A minibinder against a Prolixibacter tetratricopeptide repeat protein

Target, a tetratricopeptide repeat protein from Prolixibacter (possibly a single domain of it): MNEKLTKAKEAYERGELEEVFSILNNDEINELDSTVNMLLGMSYYKMQEWGKALNCFNAVVSVEPENKNAKGYIDMIQNILKFYHKDRYNP

Starting binder: QKLREKYIRPIPGISYEELKKELSDEQLKIFDEKAKETGTDPEKLDAIVLFYIYDDENDEEPKKIIVQYLDANGEVVSVELPPQ

Structure prediction before any mutation:
């Protein structure tokens, strides 16, 4: 587990997001692990997969309610989505 | 009445190196000083969101530029930059 997490973190730092998913999306990974969900969420965030990123960060917050990093990502995603969903008209 | 946030172009998930390509030297200097004042090493940032805010979708120059990032404590920080 720790070796896989280290390799996934290194892959993320290199921008190799497919490698992150290859390492972390398998049956041996605990889907409730907050470190796993942080790396997956951060990877989905860079891919602009907002729904998937939110799912990961929300899972982190459900286990670690005071995780500021996960909350920060949620806030940043919500800000991005707010701008895409703002009313654009002016009568 | 027009909404002020009507024409916002976000550039999410960029690194500091990518931010340097988007900002002028003066804008970058202001950003770097602000980040350092809050204890953030700007070269370590990799999840930056750059917001270009325009009055009109056809304008060549933004009205406002906002850079958002997560600091070392996981807090969202917003830095407003001059449009040039």
């Amino acid at each position: 587990m720790n070796e896989k997490l280290t390799k996934a973190k290194e892959a993320y730092e290199r921008g190799e997001l497919e490698e992150v998913f290859s390492i972390l999306n398998n049956d041996e990974i605990n889907e409730l692990d907050s470190t796993v969900n942080m790396l997956l969420g951060m990877s989905y965030y860079k891919m602009q997969e907002w729904g998937k990123a939110l799912n990961c960060f929300n899972a982190v917050v459900s286990v670690e309610p005071e995780n500021k990093n996960a909350k920060g990502y949620i806030d940043m995603i919500q800000n991005i989505l707010k701008f895409y969903h703002k009313d654009r008209y002016n009568p | 009445q027009k909404l002020r946030e009507k024409y916002i172009r976000p550039i999410p998930g960029i690194s500091y190196e990518e931010l340097k390509k988007e900002l002028s030297d003066e804008q970058l200097k202001i950003f770097d000083e602000k980040a350092k004042e809050t204890g953030t090493d700007p070269e370590k940032l990799d999840a930056i969101v750059l917001f270009y805010i325009y009055d009109d979708e056809n304008d060549e120059e933004p009205k406002k530029i906002i850079v958002q990032y997560l600091d070392a404590n996981g807090e969202v920080v917003s830095v407003e930059l001059p449009p040039q």

All structures here were modeled, and every effect on binding is a prediction rather than a measurement.

1. The binder edits K2I, K6R, D46V and L70A together reduced predicted binding. The variant could not be placed reliably on the target. Binder Asp46, in a loop, had hydrogen-bonded to target Tyr12 and Lys46, while binder Leu70, on strand 3, had covered target Gly72, Tyr73 and Met76. Losing the polar side chain or the hydrophobic cover could have been responsible. The starting binder remained the working design.

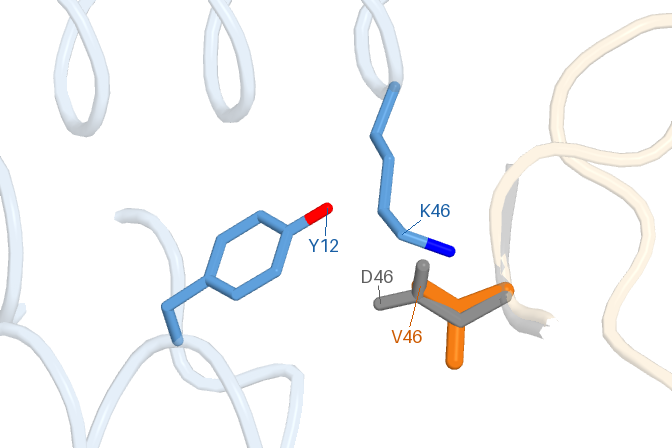
D46V near target Tyr12 and Lys46, overlaid on the earlier pose, with the old side chain gray, the new one orange and target residues blue. Throughout, dashed lines are the polar contacts of just the one model drawn; the text goes by what most predictions agree on, which may be fewer bonds.

2. D25P was predicted to be harmless. Neither aspartate nor proline at this position in the binder's second helix made lasting contact with the target. Binder Ala47 picked up a contact with target Tyr45 without appreciable benefit, and the edit was not kept.

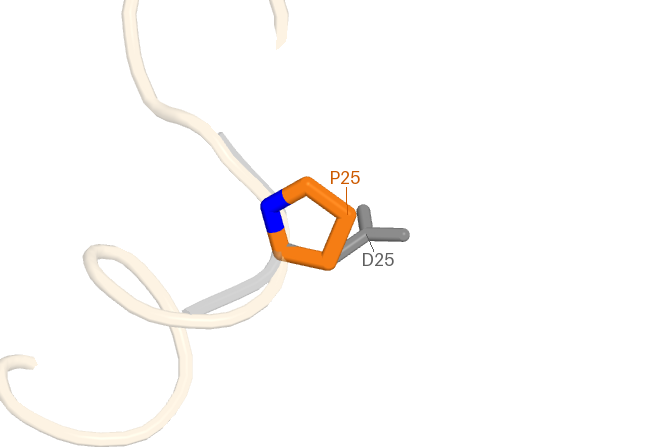
D25P, with no target residue near enough to be drawn.

3. With I8V and Q68K, predicted binding improved. On strand 1, valine touched target Phe83 as isoleucine had. On strand 3, the binder's new Lys68 preserved glutamine's hydrogen bond to target Asn79 and also lay against target Met76, a contact suited to lysine's long aliphatic stem. Binder Ala47 gained a backbone hydrogen bond to target Tyr45, although binder Glu75 lost its salt bridge to the target's own Lys68. Both edits entered the working design.

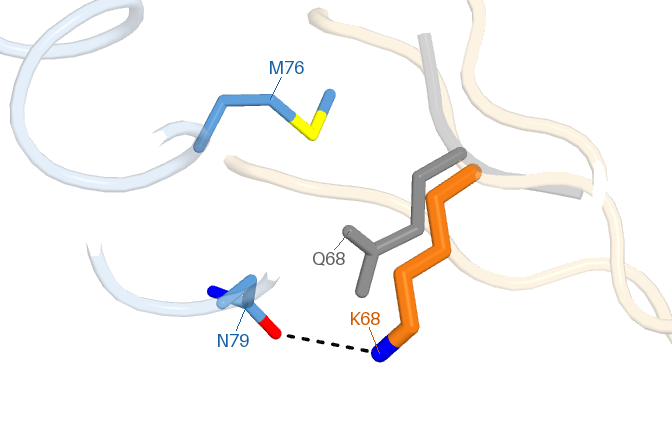
Q68K beside target Met76 and Asn79.

4. Y69V was predicted to be harmful and was discarded. Both side chains at this strand 3 position only grazed target Met76. However, binder Asp46 and Ala47 lost their backbone hydrogen bonds to target Lys46 and Tyr45, despite a new bond from Asp46 to target Tyr73. The tyrosine may have supported that stretch of the binder indirectly.

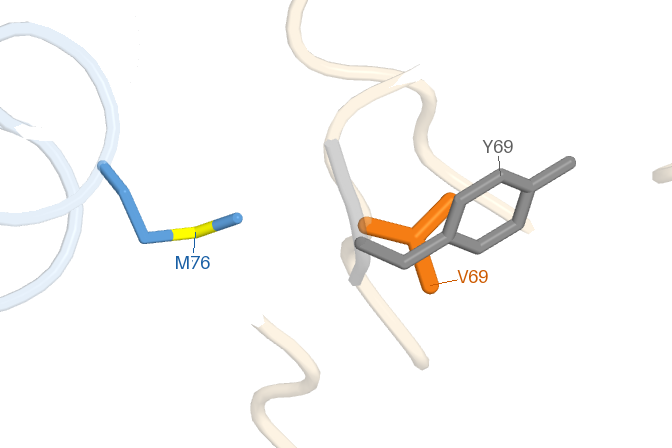
Y69V near target Met76.

5. Combining V8I, E18L, K68R and L70E greatly reduced predicted binding, and the set was dropped. No dependable binding mode emerged. Glutamate in place of binder Leu70 would bring a charge against target Gly72, Tyr73 and Met76, a plausible penalty, but the set also altered the binder residue bonded to target Asn79.

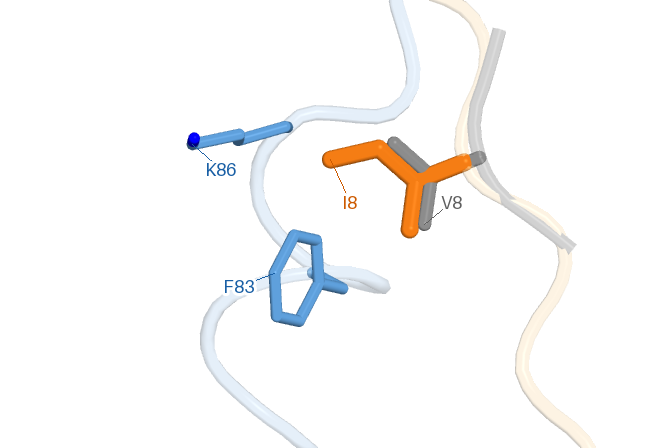
V8I with target Phe83 and Lys86, overlaid on the earlier pose.

6. P10I was predicted to be helpful and joined the working design. Proline on strand 1 had contacted target Tyr84, whereas isoleucine reached both Tyr84 and Phe83. Binder Lys68 also settled against target Asn79. Made alone, this edit suggested that a branched hydrophobic side chain fitted the neighboring aromatic rings better than proline's compact ring did.

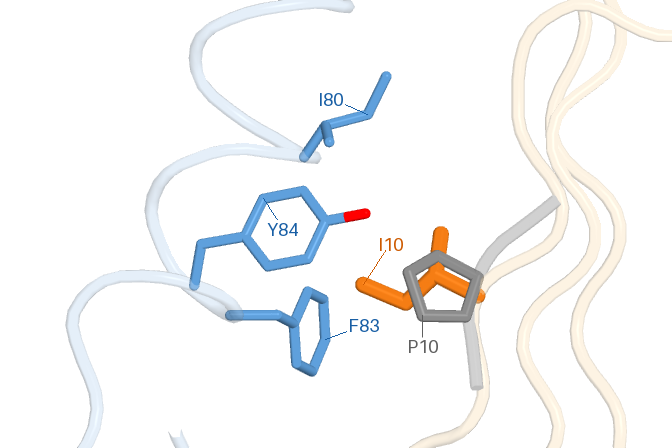
P10I among target Ile80, Phe83 and Tyr84.

7. G13I with G74A left predicted binding unchanged. Alanine on strand 4 touched target Lys68 and Asn69, which glycine had only brushed. On strand 1, position 13 lost its backbone hydrogen bond to target Lys46, and binder Ile14 took it over. Binder Asp46 and Ala47 also lost backbone bonds to the target. Gains and losses apparently balanced, and neither edit was retained.

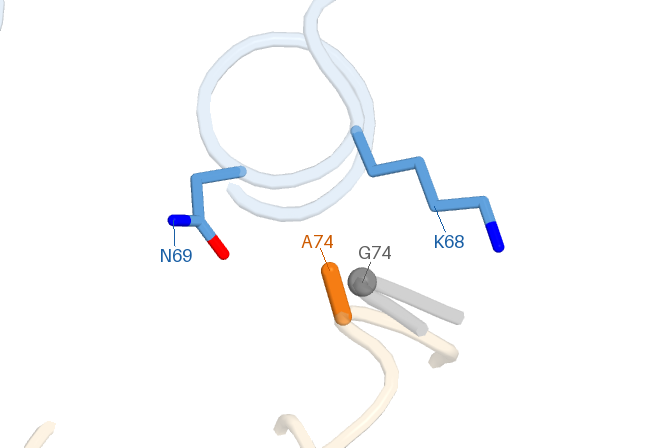
G74A next to target Lys68 and Asn69.

8. Predicted binding fell with K6H and I53V. Histidine in a binder loop reached target Asp87, and valine on strand 2 reached target Phe83, where neither predecessor had made steady contact. But the binder shifted, separating its Ile10 from target Phe83 and breaking its Asp46 hydrogen bonds to target Tyr12 and Lys46. The new contacts seemingly did not compensate, and the pair was dropped.

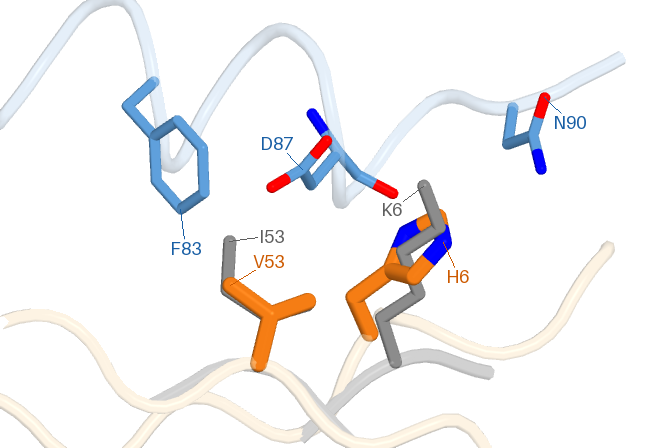
K6H and I53V with target Phe83, Asp87 and Asn90, the old binder overlaid on the new pose.

9. A47L and G74L were predicted to be very harmful together and were not adopted. On strand 2, leucine kept alanine's contact with target Tyr73 but lost both the contact and the backbone hydrogen bond with target Tyr45. Binder Asp46 also lost its hydrogen bonds, while binder Leu74 touched target Lys68. A bulky nonpolar group at position 47 may have crowded this polar part of the interface.

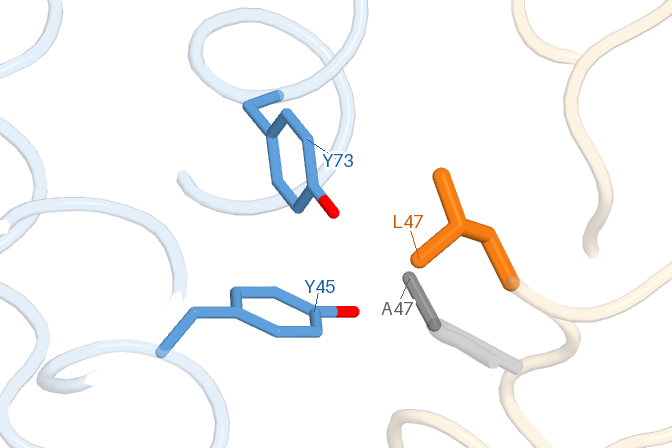
A47L near target Tyr45 and Tyr73.

10. I10F with K68Q sharply reduced predicted binding, so the working design stood. The complex could not be modeled with confidence. Phenylalanine may have been too large beside target Phe83 and Tyr84, and the return to glutamine may have forfeited the binder lysine's contact with target Met76, but the two effects could not be separated.

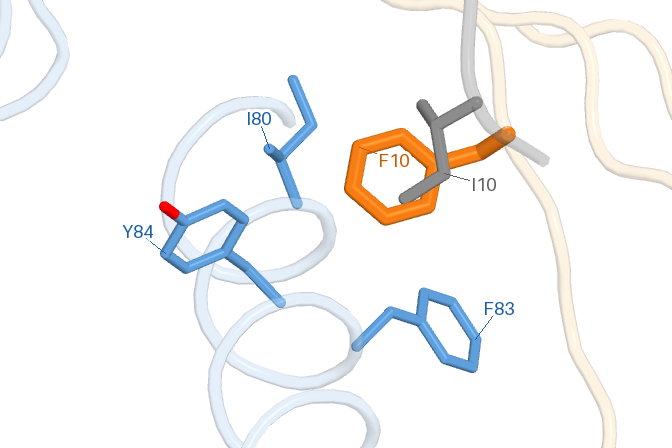
I10F among target Ile80, Phe83 and Tyr84.

11. The combination R4S, A47N and V49A improved predicted binding. Binder Asn47 kept the backbone hydrogen bond to target Tyr45 and added bonds to target Tyr12, Lys46 and Tyr73, as befits an amide that can both donate and accept. Binder Gly13 and Asp46 gave up their hydrogen bonds to this patch. Nearby on strand 2, Ala49 lost valine's contact with target Met76 but still touched target Ile80, as binder Phe51 now did too. Position 4 stayed out of contact. Asparagine was the likeliest contributor, and all three edits were carried forward.

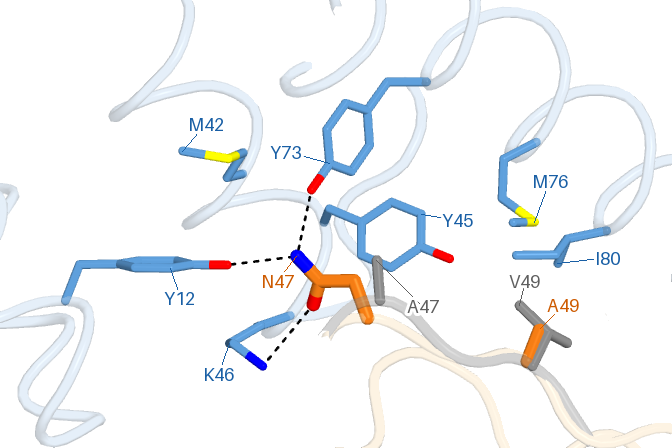
A47N and V49A with target Tyr12, Tyr45, Lys46, Tyr73, Met76 and Ile80.

12. K2N, I11K, E33K and G74K were collectively predicted to be helpful and passed into the working design. Only binder Lys74 made steady contact, resting against target Lys68 and Asn69 where glycine had scarcely reached. Alanine had made the same contacts in variant 7 without a net gain, so the contacts alone did not explain the improvement.

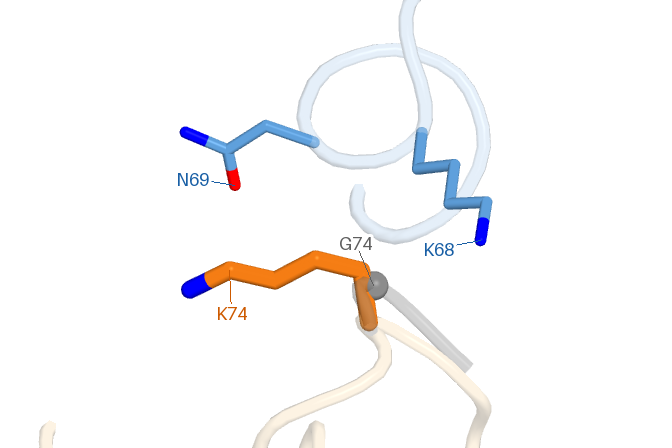
G74K against target Lys68 and Asn69.

13. Predicted binding was much reduced by I10L, N47S and F51L, which were rejected. The binder moved on the target. Its Ser47 kept the backbone bond to target Tyr45 but lacked asparagine's bonds to target Tyr12, Lys46 and Tyr73, perhaps because serine was too short. Binder Leu10 lost target Phe83, binder Leu51 lost target Ile80, and binder Asp46 lost a salt bridge to target Lys46. Polar and hydrophobic contacts had thus eroded together.

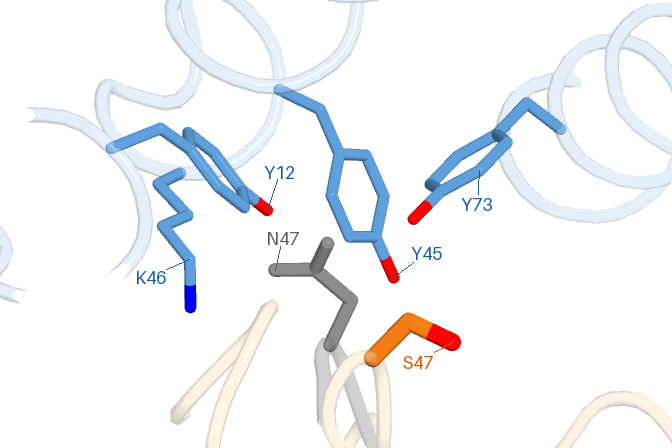
N47S with target Tyr12, Tyr45, Lys46 and Tyr73.

14. L3E, Y7F and V8L were jointly predicted to be harmful and were set aside. On strand 1, leucine touched target Phe83 just as valine had, and Phe7 lost only a glancing contact with target Tyr89. Loop position 3 remained out of contact. These small differences did not account for the decline.

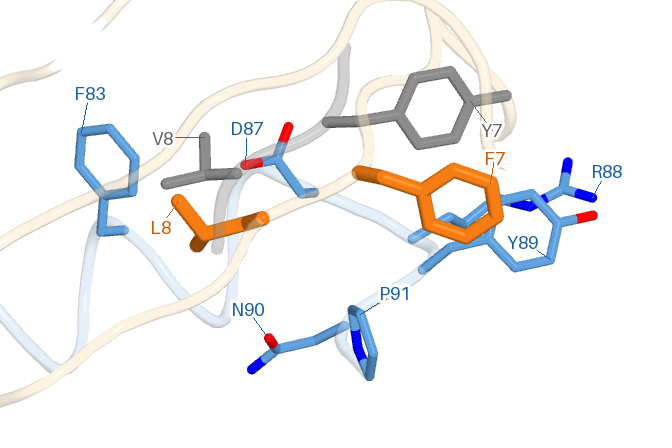
V8L and Y7F near target Phe83, Arg88 and Tyr89.

15. With P12D and G13M, predicted binding dropped steeply, and neither edit was kept. The variant found no reliable placement. Binder Pro12, on strand 1, had rested against target Gln48 and Trp50, with Gly13 skimming target Tyr45 and Lys46. Aspartate probably suited the tryptophan poorly, and replacing both proline and glycine may have changed the backbone's course.

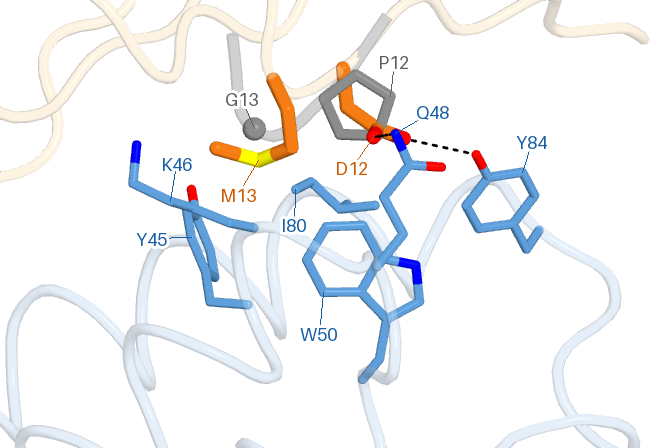
P12D and G13M with target Tyr45, Lys46, Gln48 and Trp50.

16. E57W with V76L reduced predicted binding, leaving the working design as it was. Tryptophan in a binder loop made a new contact with target Asn90. On strand 4, leucine added target Asn79 to valine's contacts with target Asp75 and Met76. Binder Leu70, however, lost target Met76, suggesting that the larger neighbor had displaced a more useful contact.

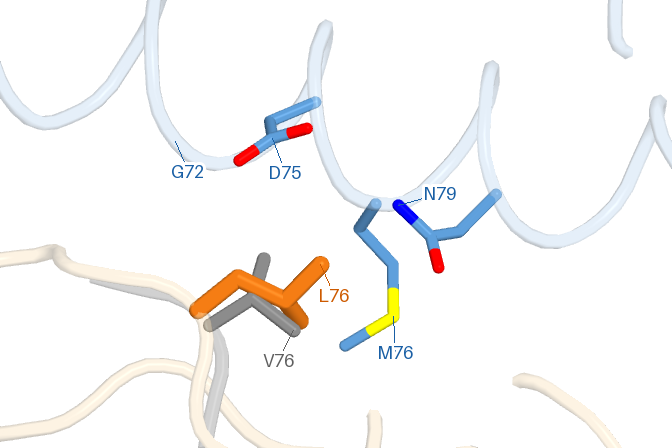
V76L with target Gly72, Asp75, Met76 and Asn79.

17. N47A, A49T and E57P were predicted to be strongly harmful in combination and were discarded. Binder Ala47 retained only the contact with target Tyr73, losing all of asparagine's hydrogen bonds. Binder Thr49 still touched target Ile80 and bonded to target Tyr45, apparently an inadequate replacement. Binder Lys68 also loosened against target Asn79, while position 57 stayed clear of the target.

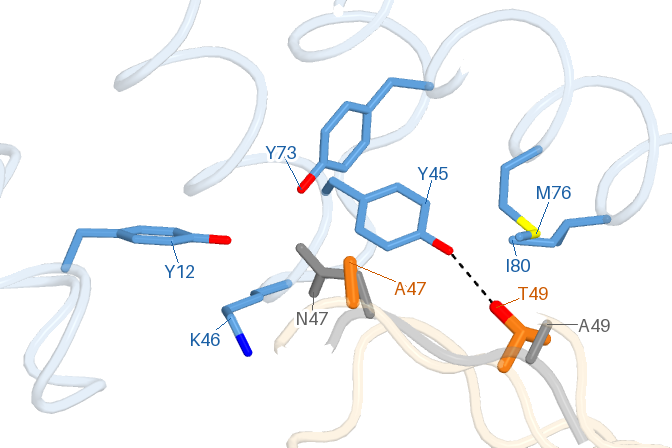
N47A and A49T with target Tyr12, Tyr45, Lys46, Tyr73 and Ile80.

18. The pair L3F and N47D lowered predicted binding and was not retained. Binder Asp47 kept hydrogen bonds to target Tyr45 and Tyr73 and formed a salt bridge with target Lys46, but lost the bond to target Tyr12. Since position 3 made no steady contact either way, the neutral amide appeared to suit this site better than a carboxylate, whose oxygens can only accept hydrogen bonds.

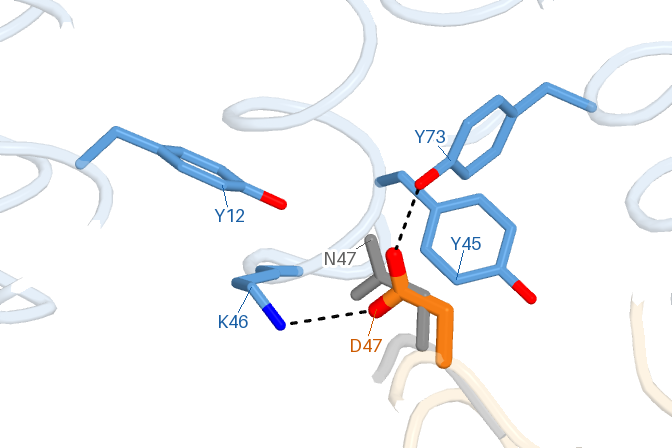
N47D with target Tyr12, Tyr45, Lys46 and Tyr73.

19. E57G, L70I and K74A greatly reduced predicted binding and were dropped. Binder Ile70 still touched target Gly72 and Tyr73 but missed Met76, possibly because isoleucine branches nearer the backbone. Binder Ala74 kept lysine's contacts with target Lys68 and Asn69, and position 57 remained out of contact. A new hydrogen bond from binder Asp46 to target Tyr12 did not offset the losses.

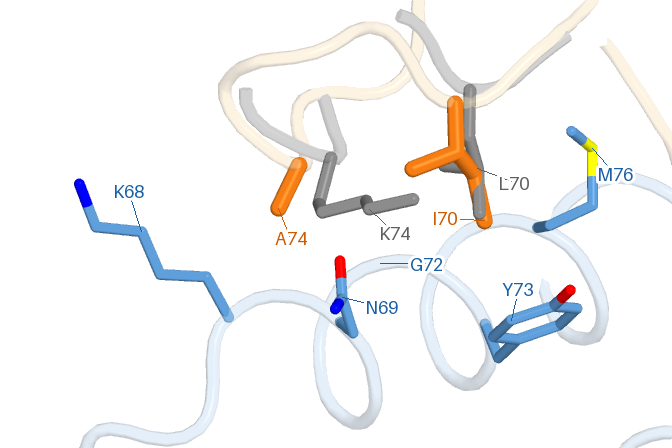
L70I and K74A with target Lys68, Asn69, Gly72, Tyr73 and Met76.

Variant 12 was the best design overall, with a confidently modeled interface and far better predicted binding than the start. It carried K2N, R4S, I8V, P10I, I11K, E33K, A47N, V49A, Q68K and G74K.

Final binder: QNLSEKYVRIKPGISYEELKKELSDEQLKIFDKKAKETGTDPEKLDNIALFYIYDDENDEEPKKIIVKYLDANKEVVSVELPPQ

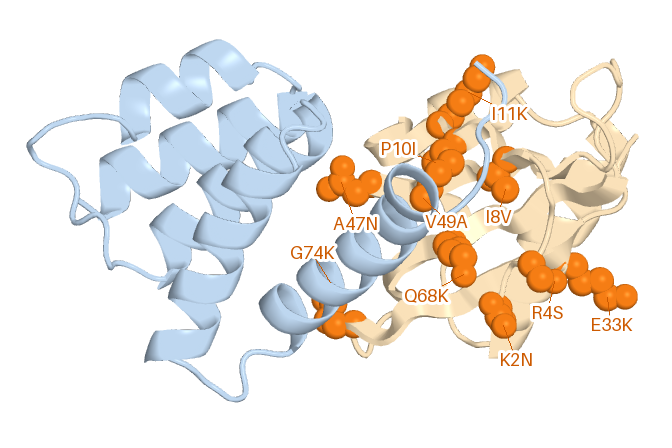
The final complex, with the target pale blue, the binder pale orange and side chains differing from the start shown as orange spheres.

The predictions favored a binder whose strands laid well-fitted hydrophobic side chains across the target's helices. Binder Val8, Ile10, Ala49 and Phe51 covered target Ile80, Phe83 and Tyr84, with isoleucine at position 10 the only gain traced to a single edit. Binder Pro12 met target Gln48 and Trp50. Binder Leu70 spanned target Gly72, Tyr73 and Met76, supported by binder Val76, and every variant that replaced Leu70 fared worse, though always with other edits present.

At the polar patch of target Tyr12, Tyr45, Lys46 and Tyr73, the predictions favored asparagine at binder position 47, beside an Asp46 paired with target Lys46. They also favored lysine at binder position 68, reaching target Met76 and Asn79, and less certainly at position 74. They argued against small, bulky nonpolar or acidic alternatives to Asn47, against replacing Pro12 and Gly13 together, and against trimming the binder's Tyr69 to valine despite its marginal contact. Added contacts brought no predicted benefit when they came at the expense of this hydrogen-bond network or the hydrophobic fit.